Client: Which surface of the target, ribosome-binding factor A from Candidatus Coatesbacteria, does this 64-residue minibinder cover?
Target sequence: MTEEDALRIRKIESLIQDEVSMILETKISDEKIGMVTITRVKMTKDLKFANVYFTALGSEEERESSLKALTRASSRIQRFLGDNIRLKYTPVLRFFRDKGAESGFRVINILNDLRRKGRL
Starting binder: ESLREILERTRNQLEMALIYAKRREKHHPELASSYERWIRILKQEIRTVESFLRELDEAEEESQ

Predicted starting complex, target first:
């Protein structure tokens, strides 16, 4: 894969991230998706699949509920995406929790607990 | 990944969530009270992360 091909793929990933975020903000009113933020998109090399990573606010149960709701909505989100982008094939969307991003919230909770207890 | 990098990444994620919550509040007035509460929570969490970043800055200055 050339440097030019890698740059093109990264541009497509950024475009999908922006468009999926906009679709979630404006086109999908389902409250069961909850408070979600798209953090990154990783395309397969054949551009047929987009792995869409997100964080959700709330408890573990609420985060899993967000994942289930996004997964159920994935075909509808894909259809809106296809209306807005000019790719030969609109990729199938797969949603995943961003475990790296979730770790940051745990660190902040630990630091807040230490501060509250006077250990900072 | 360092503590500073974790805090900075998490601050950016909270700021993106804040933008999302504000846009959802604007576009879905029937849900506005829920997003007003989230907006308050997110603003406080951002301030908390920024306070820890300032503590890291102070600690680094002391080590010079």
């Amino acid at each position: 894969m050339t440097e030019e091909d890698a740059l093109r793929i990264r541009k497509i990933e950024s475009l999908i991230q922006d468009e999926v975020s906009m679709i979630l903000e404006t086109k999908i009113s389902d409250e069961k998706i909850g408070m979600v933020t798209i953090t990154r998109v990783k395309m397969t090399k054949d551009l047929k699949f987009a792995n869409v990573y997100f964080t959700a606010l709330g408890s573990e149960e609420e985060r899993e509920s967000s994942l289930k709701a996004l997964t159920r909505a994935s075909s509808r989100i894909q259809r809106f995406l296809g209306d807005n982008i000019r790719l030969k094939y609109t990729p199938v969307l797969r949603f995943f929790r961003d475990k790296g991003a979730e770790s940051g919230f745990r660190v902040i909770n630990i630091l807040n607990d230490l501060r509250r207890k006077g250990r900072l | 990944e360092s503590l500073r990098e974790i805090l900075e990444r998490t601050r950016n994620q909270l700021e993106m969530a804040l933008i999302y919550a504000k846009r959802r509040e604007k576009h879905h007035p029937e849900l506005a009270s829920s997003y007003e509460r989230w907006i308050r929570i997110l603003k406080q969490e951002i301030r908390t992360v920024e306070s820890f970043l300032r503590e890291l800055d102070e600690a680094e200055e002391e080590s010079q």

Consultant: Its two helices lie across the target's Leu24 to Thr37 stretch, the loop residue Leu57, and the C-terminal region from Gly100 onward. All structures and binding effects here are model predictions, and experiments might disagree.

Client: What does Arg23Tyr do in the first helix?

Consultant: Predicted binding is essentially unchanged. Tyrosine still touches target Glu25 but cannot keep arginine's salt bridge, suggesting that this charge pair is dispensable. The start remains the incumbent, the best design so far.

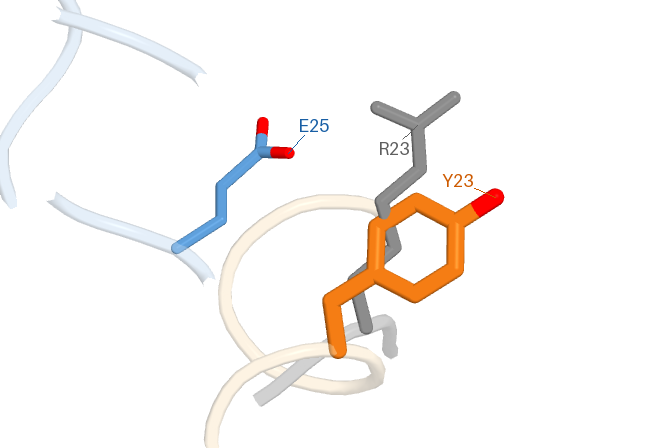
Arg23Tyr beside target Glu25, with old side chains gray, new ones orange and target residues blue. Each close-up shows one of several predicted models, with close polar atoms joined by dashes; the discussion ignores those that don't recur across predictions.

Client: And Leu7Phe + Gln13Arg + Arg24Gln + Val49Leu?

Consultant: This scores far below the incumbent, with no reliable binding mode. Originally, binder Leu7 and Val49 meet target Ile108, Gln13 meets target Ala101, and Arg24 hydrogen-bonds to the target backbone. Crowding or lost bonds could be responsible.

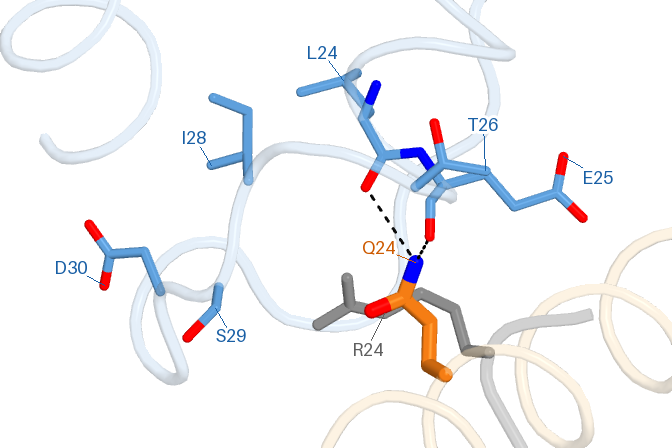
Arg24Gln with target Leu24, Glu25 and Ile28.

Client: How about Leu3Gly + Arg9Leu + Leu31Met + Leu42Phe?

Consultant: A large predicted loss, and the binder's placement becomes uncertain. Leucine cannot make Arg9's hydrogen bond to target Gly100, and glycine tends to destabilize helices, but no single edit can be blamed.

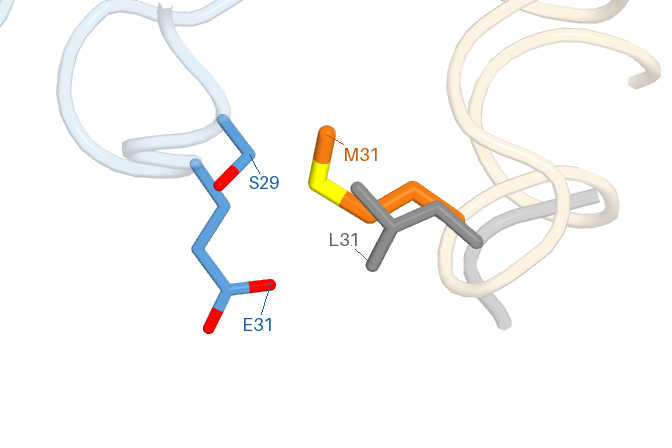
Leu31Met near target Ser29 and Glu31.

Client: What about His28Phe, in the loop between the helices?

Consultant: Predicted affinity increases greatly, making this the incumbent. Histidine hydrogen-bonds to the backbone of target Glu25 and touches Ser29, whereas phenylalanine spreads over target Thr26, Lys27, Ile28 and Ser29. Broad nonpolar coverage apparently outweighs the lost bond.

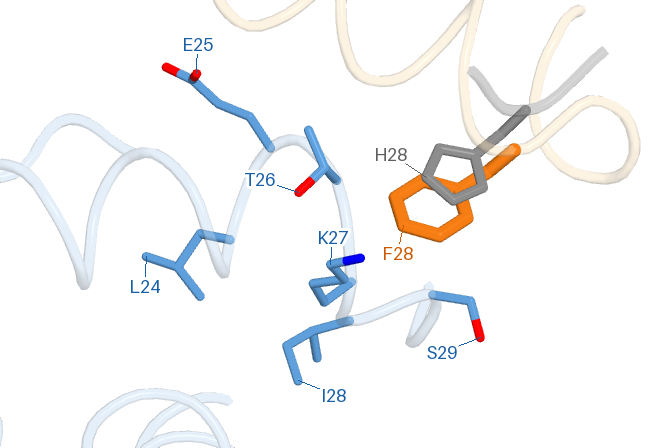
His28Phe against target Thr26 through Ser29.

Client: And Tyr20Ile, in the first helix?

Consultant: It scores above the incumbent and replaces it. Isoleucine gives up tyrosine's hydrogen bond to target Gly34 and its contact with Val36, keeps Glu25 and Met35, and reaches Thr37. A compact hydrophobe may fit better, though new hydrogen bonds elsewhere, including binder Ser34 to target Glu31, could contribute.

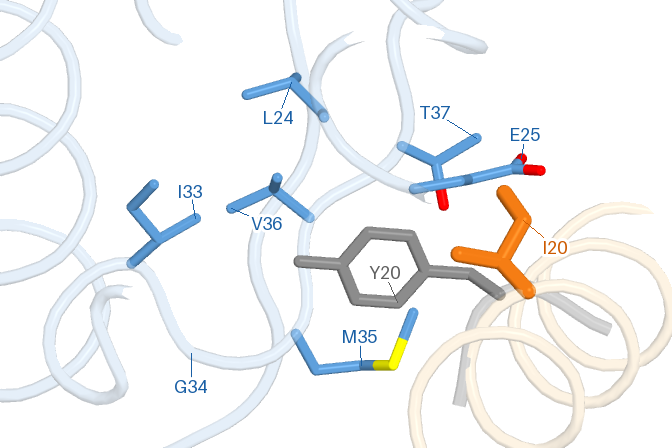
Tyr20Ile among target Glu25, Met35 and Thr37.

Client: What comes of Ile20Gln + Trp38Gln + Arg54Glu + Glu55Leu?

Consultant: Predicted binding is reduced. Binder position 20 lets go of target Met35 and Thr37, position 38 of target Leu57 and Gly58, and position 55 loses its salt bridge to target Arg115. Polar glutamines probably cover the greasy patch poorly, although the effects are entangled.

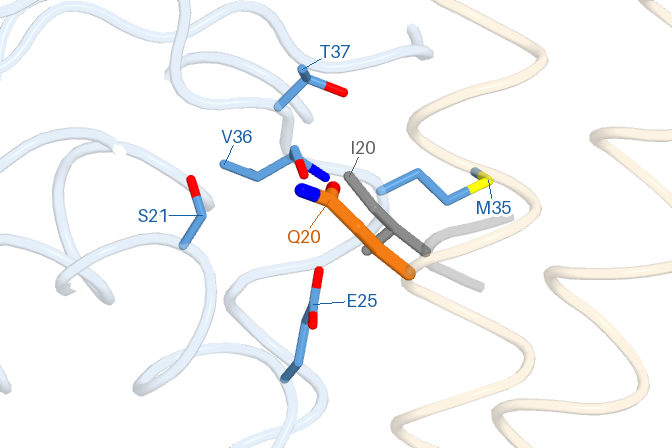
Ile20Gln with target Glu25, Met35 and Thr37.

Client: And Ser34Leu, in the second helix?

Consultant: That brings a predicted loss. Leucine touches target Glu31 but lacks serine's hydrogen-bonding hydroxyl. The salt bridge from binder Arg37 to target Glu62 also disappears, as do backbone bonds made by binder Arg24 and Tyr35, so the cost may be indirect.

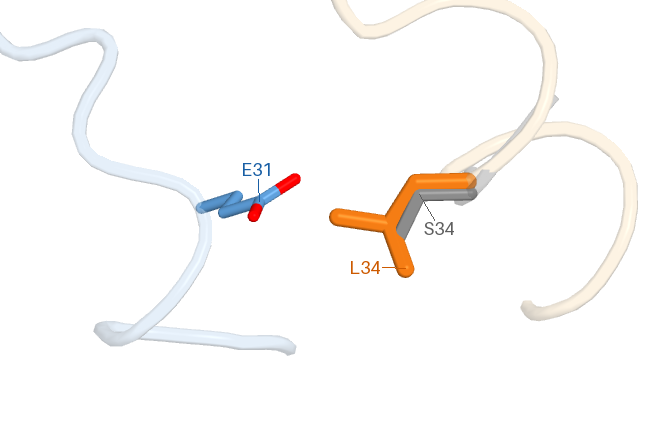
Ser34Leu beside target Glu31.

Client: How does Thr10Gln fare, in the first helix?

Consultant: Predicted affinity decreases sharply. Glutamine touches target Gly104 and Phe105 just as threonine does, but neighboring binder Arg9 and Gln13 lose hydrogen bonds to target Ser103 and Ala101. The longer side chain may disturb these particular neighbors.

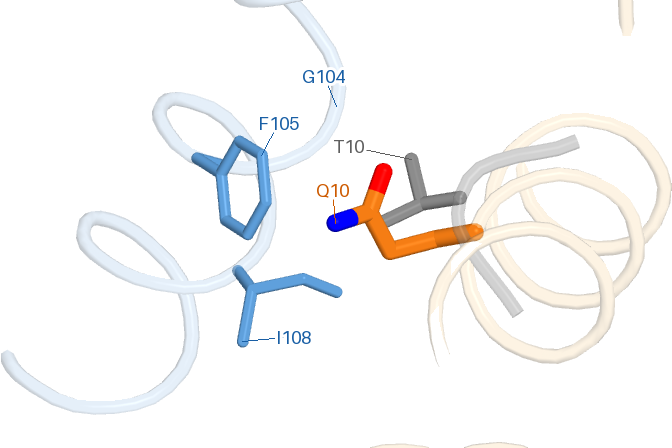
Thr10Gln near target Gly104, Phe105 and Ile108.

Client: And Ile6Leu + Arg9Ile + Thr10Glu + Met16Gln?

Consultant: The predicted loss is large, and no trustworthy complex emerges. Plausibly, glutamate puts a charge against target Gly104 and Phe105, while isoleucine forfeits Arg9's bond to target Ser103. Binder Ile6's fit against target Val107 may suffer too.

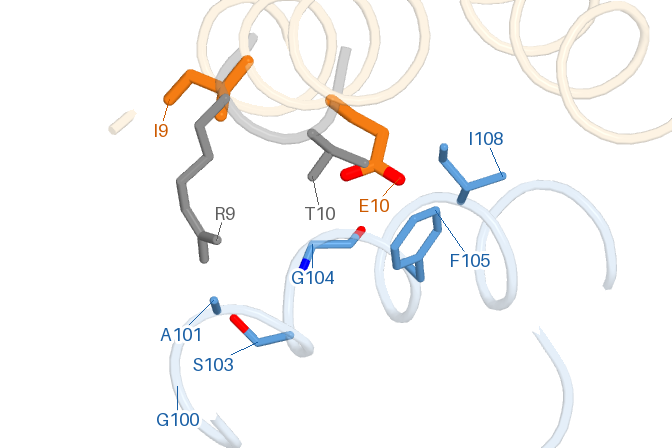
Thr10Glu and Arg9Ile near target Ser103, Gly104 and Phe105.

Client: What about Leu31His + Ser34Gln + Leu42Phe + Glu55Phe, all in the second helix?

Consultant: Predicted binding is greatly reduced. Binder positions 31 and 34 both release target Glu31, and position 55 releases target Arg115. Phenylalanine at 42 only retains leucine's partners, target Met35 and Leu57, so it seems to offer little compensation.

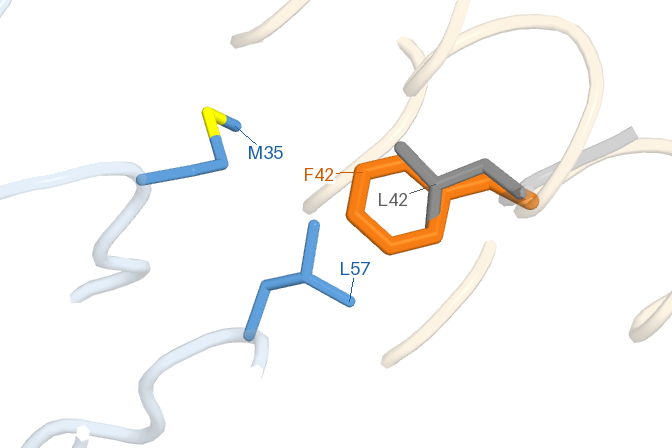
Leu42Phe beside target Met35 and Leu57.

Client: And Thr10Gln + Gln13Ile + Ala17Ser + Leu42Ile?

Consultant: A predicted gain, and all four edits enter the incumbent. Binder Gln10 takes over Gln13's hydrogen bond to the backbone of target Ala101, while Ile13 covers target Ala101 and Phe105. Ser17 hydrogen-bonds to target Thr37, which alanine only grazes, and Ile42 keeps leucine's partners. Since Thr10Gln alone scores far lower, positions 10 and 13 may be trading polar and nonpolar roles, though no variant isolates that pair.

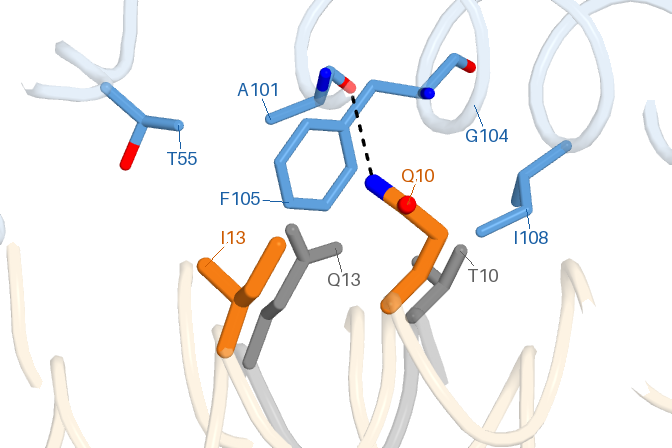
Thr10Gln and Gln13Ile with target Ala101, Gly104, Phe105 and Ile108.

Client: What follows from Gln10Met + Met16Thr + Ala21Met + Val49Leu?

Consultant: The variant scores well below the incumbent. Methionine at 10 adds contact with target Phe105 but drops the bond to Ala101, and binder Arg9 loses its bond to target Gly100. The other edited positions keep their partners, so those missing bonds are plausible contributors.

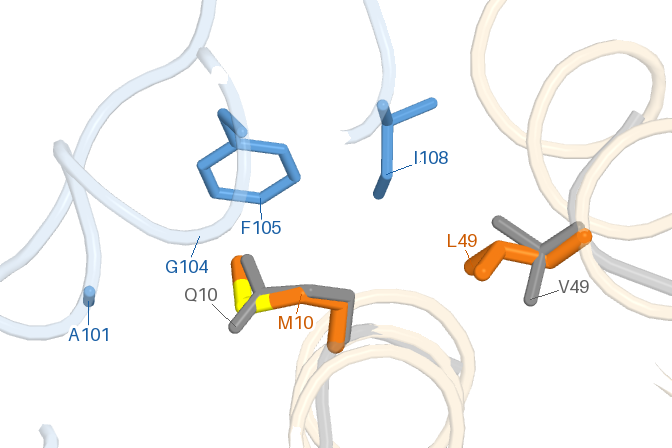
Gln10Met and Val49Leu around target Phe105 and Ile108.

Client: And Met16Lys + Ser17Ala + Ala21Lys + Thr48Gln?

Consultant: Predicted affinity falls steeply. Binder Lys21 gains a salt bridge to target Glu25, and Gln48 a hydrogen bond to target Asn112. However, positions 16 and 17 largely release target Thr37, position 21 leaves target Met35, and binder Ile20 loses its contacts. The lysines probably displace the helix from this patch.

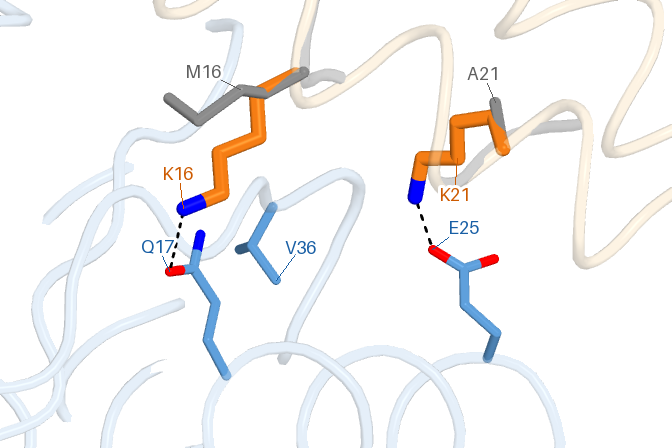
Ala21Lys and Met16Lys near target Gln17, Glu25 and Val36, with the old binder overlaid on the new pose.

Client: What does Ser34Leu do on the present incumbent?

Consultant: Predicted binding is about the same, so serine stays. The hydrogen bond to target Glu31 goes again, but nothing else is lost. This suggests the earlier penalty depends on the surrounding contacts more than on that bond.

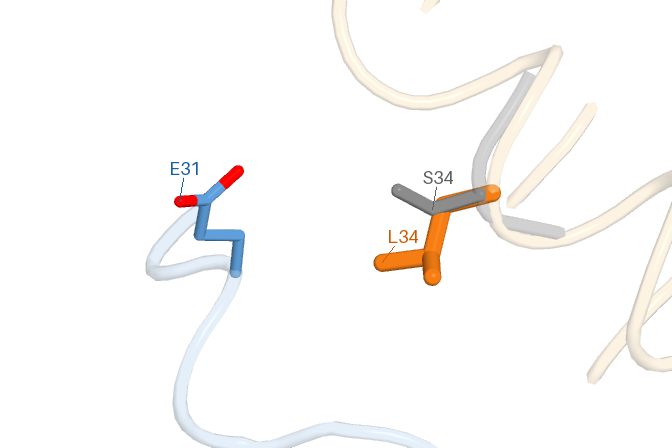
Ser34Leu next to target Glu31.

Client: And Leu3Arg + Arg23Tyr + Leu31Arg + Glu45Arg?

Consultant: Here the predicted loss is large. Binder position 31 leaves target Ser29, position 23 loses its salt bridge, and binder Arg24 exchanges its backbone bonds to target Leu24 and Ile28 for one to Gly34. Arg23Tyr alone is neutral in the starting design, so the added arginines are likelier suspects.

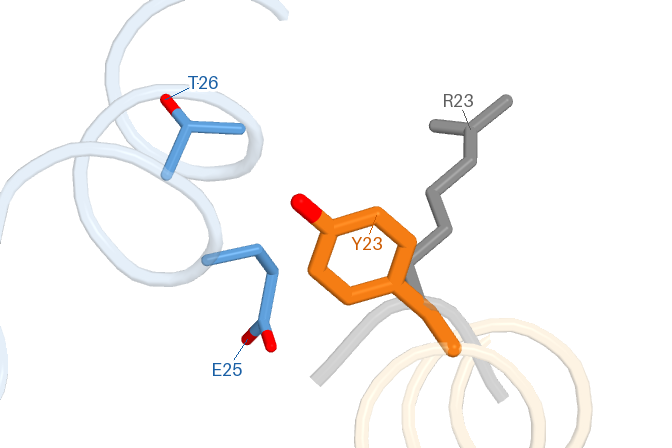
Arg23Tyr near target Glu25 and Thr26.

Client: How about Leu7Val + Phe28Ile + Tyr35Ser + Arg37Glu?

Consultant: Predicted binding is much reduced. Isoleucine at 28 misses target Lys27 and Ile28, serine at 35 abandons target Gly34 and Met35, and binder Arg24 again loses its usual backbone bonds. Removing both aromatic rings probably leaves too much surface uncovered.

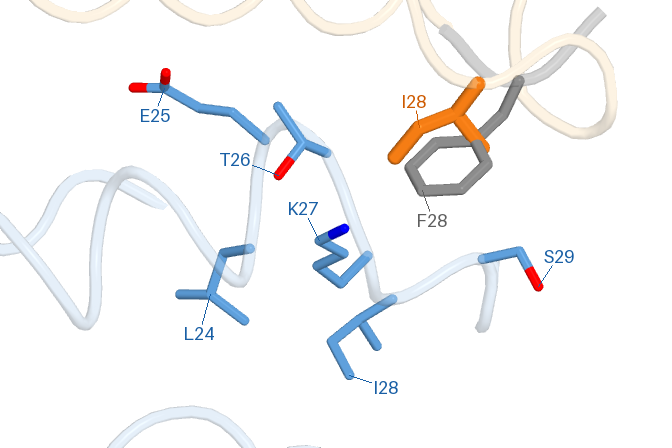
Phe28Ile against target Glu25 through Ser29.

Client: And Thr48Gln alone, in the second helix?

Consultant: It scores level with the incumbent and is not kept. Threonine only brushes the target, while glutamine reaches target Asn112 and hydrogen-bonds to Arg115. Such a bond may do little more than replace one with water.

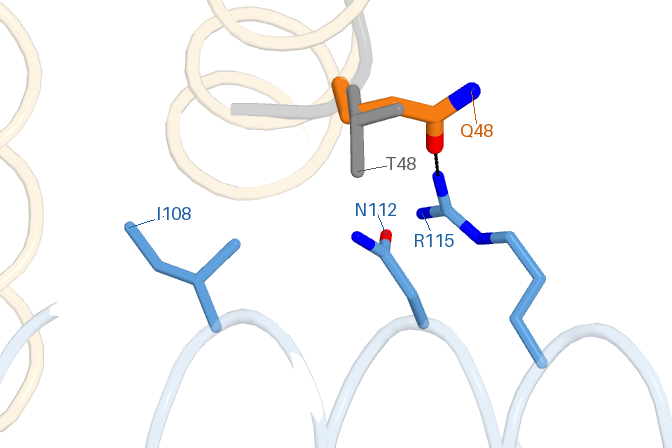
Thr48Gln near target Ile108, Asn112 and Arg115.

Client: What about Ile19Val, in the first helix?

Consultant: Predicted binding is effectively unchanged, and isoleucine stays. Neither side chain has a lasting contact with the target, which likely explains the indifference.

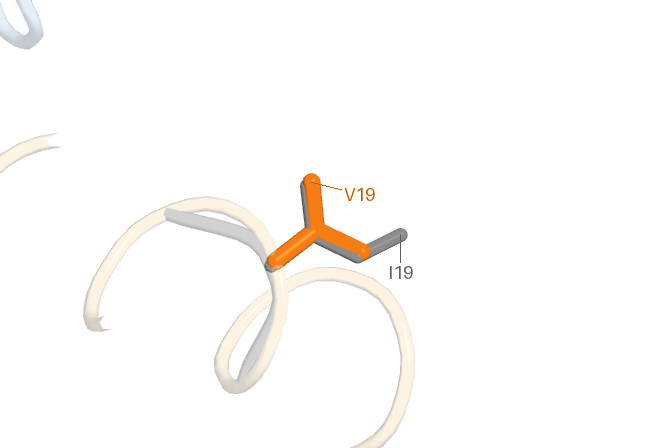
Ile19Val, with no target residue close enough to draw.

Client: Which design comes out best?

Consultant: The one carrying Thr10Gln + Gln13Ile + Ala17Ser + Tyr20Ile + His28Phe + Leu42Ile. It scores far above the start, with a confidently predicted interface.
Final binder: ESLREILERQRNILEMSLIIAKRREKHFPELASSYERWIRIIKQEIRTVESFLRELDEAEEESQ

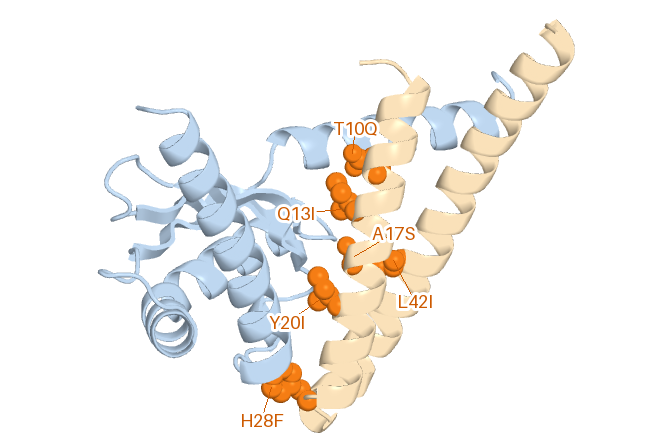
The final complex, with the target pale blue, the binder pale orange and side chains that differ from the start as orange spheres.

Client: So what does this target want from a binder?

Consultant: The predictions favor phenylalanine at binder position 28, spread over target Glu25 to Ser29, and a compact hydrophobe at 20 against target Met35 and Thr37. These have support from single edits. Grouped edits suggest keeping binder Tyr35, Trp38 and an aliphatic residue at 42 around target Met35 and Leu57, with Arg24 bonding to the target backbone.

Toward the target's C-terminus, they favor binder Gln10 as a hydrogen-bond donor beside nonpolar Ile13, a pair that arrives together with the small, polar Ser17 at target Thr37. Binder Leu7, Val49 and Phe52 supply nonpolar cover around target Ile108 and Leu111, though none is tested alone.

They disfavor Thr10Gln by itself, and combinations that put charges at binder positions 10, 16 and 21 or strip away the aromatic rings. Polar contacts from binder positions 23 and 48 make little predicted difference, and are a poor trade for nonpolar coverage.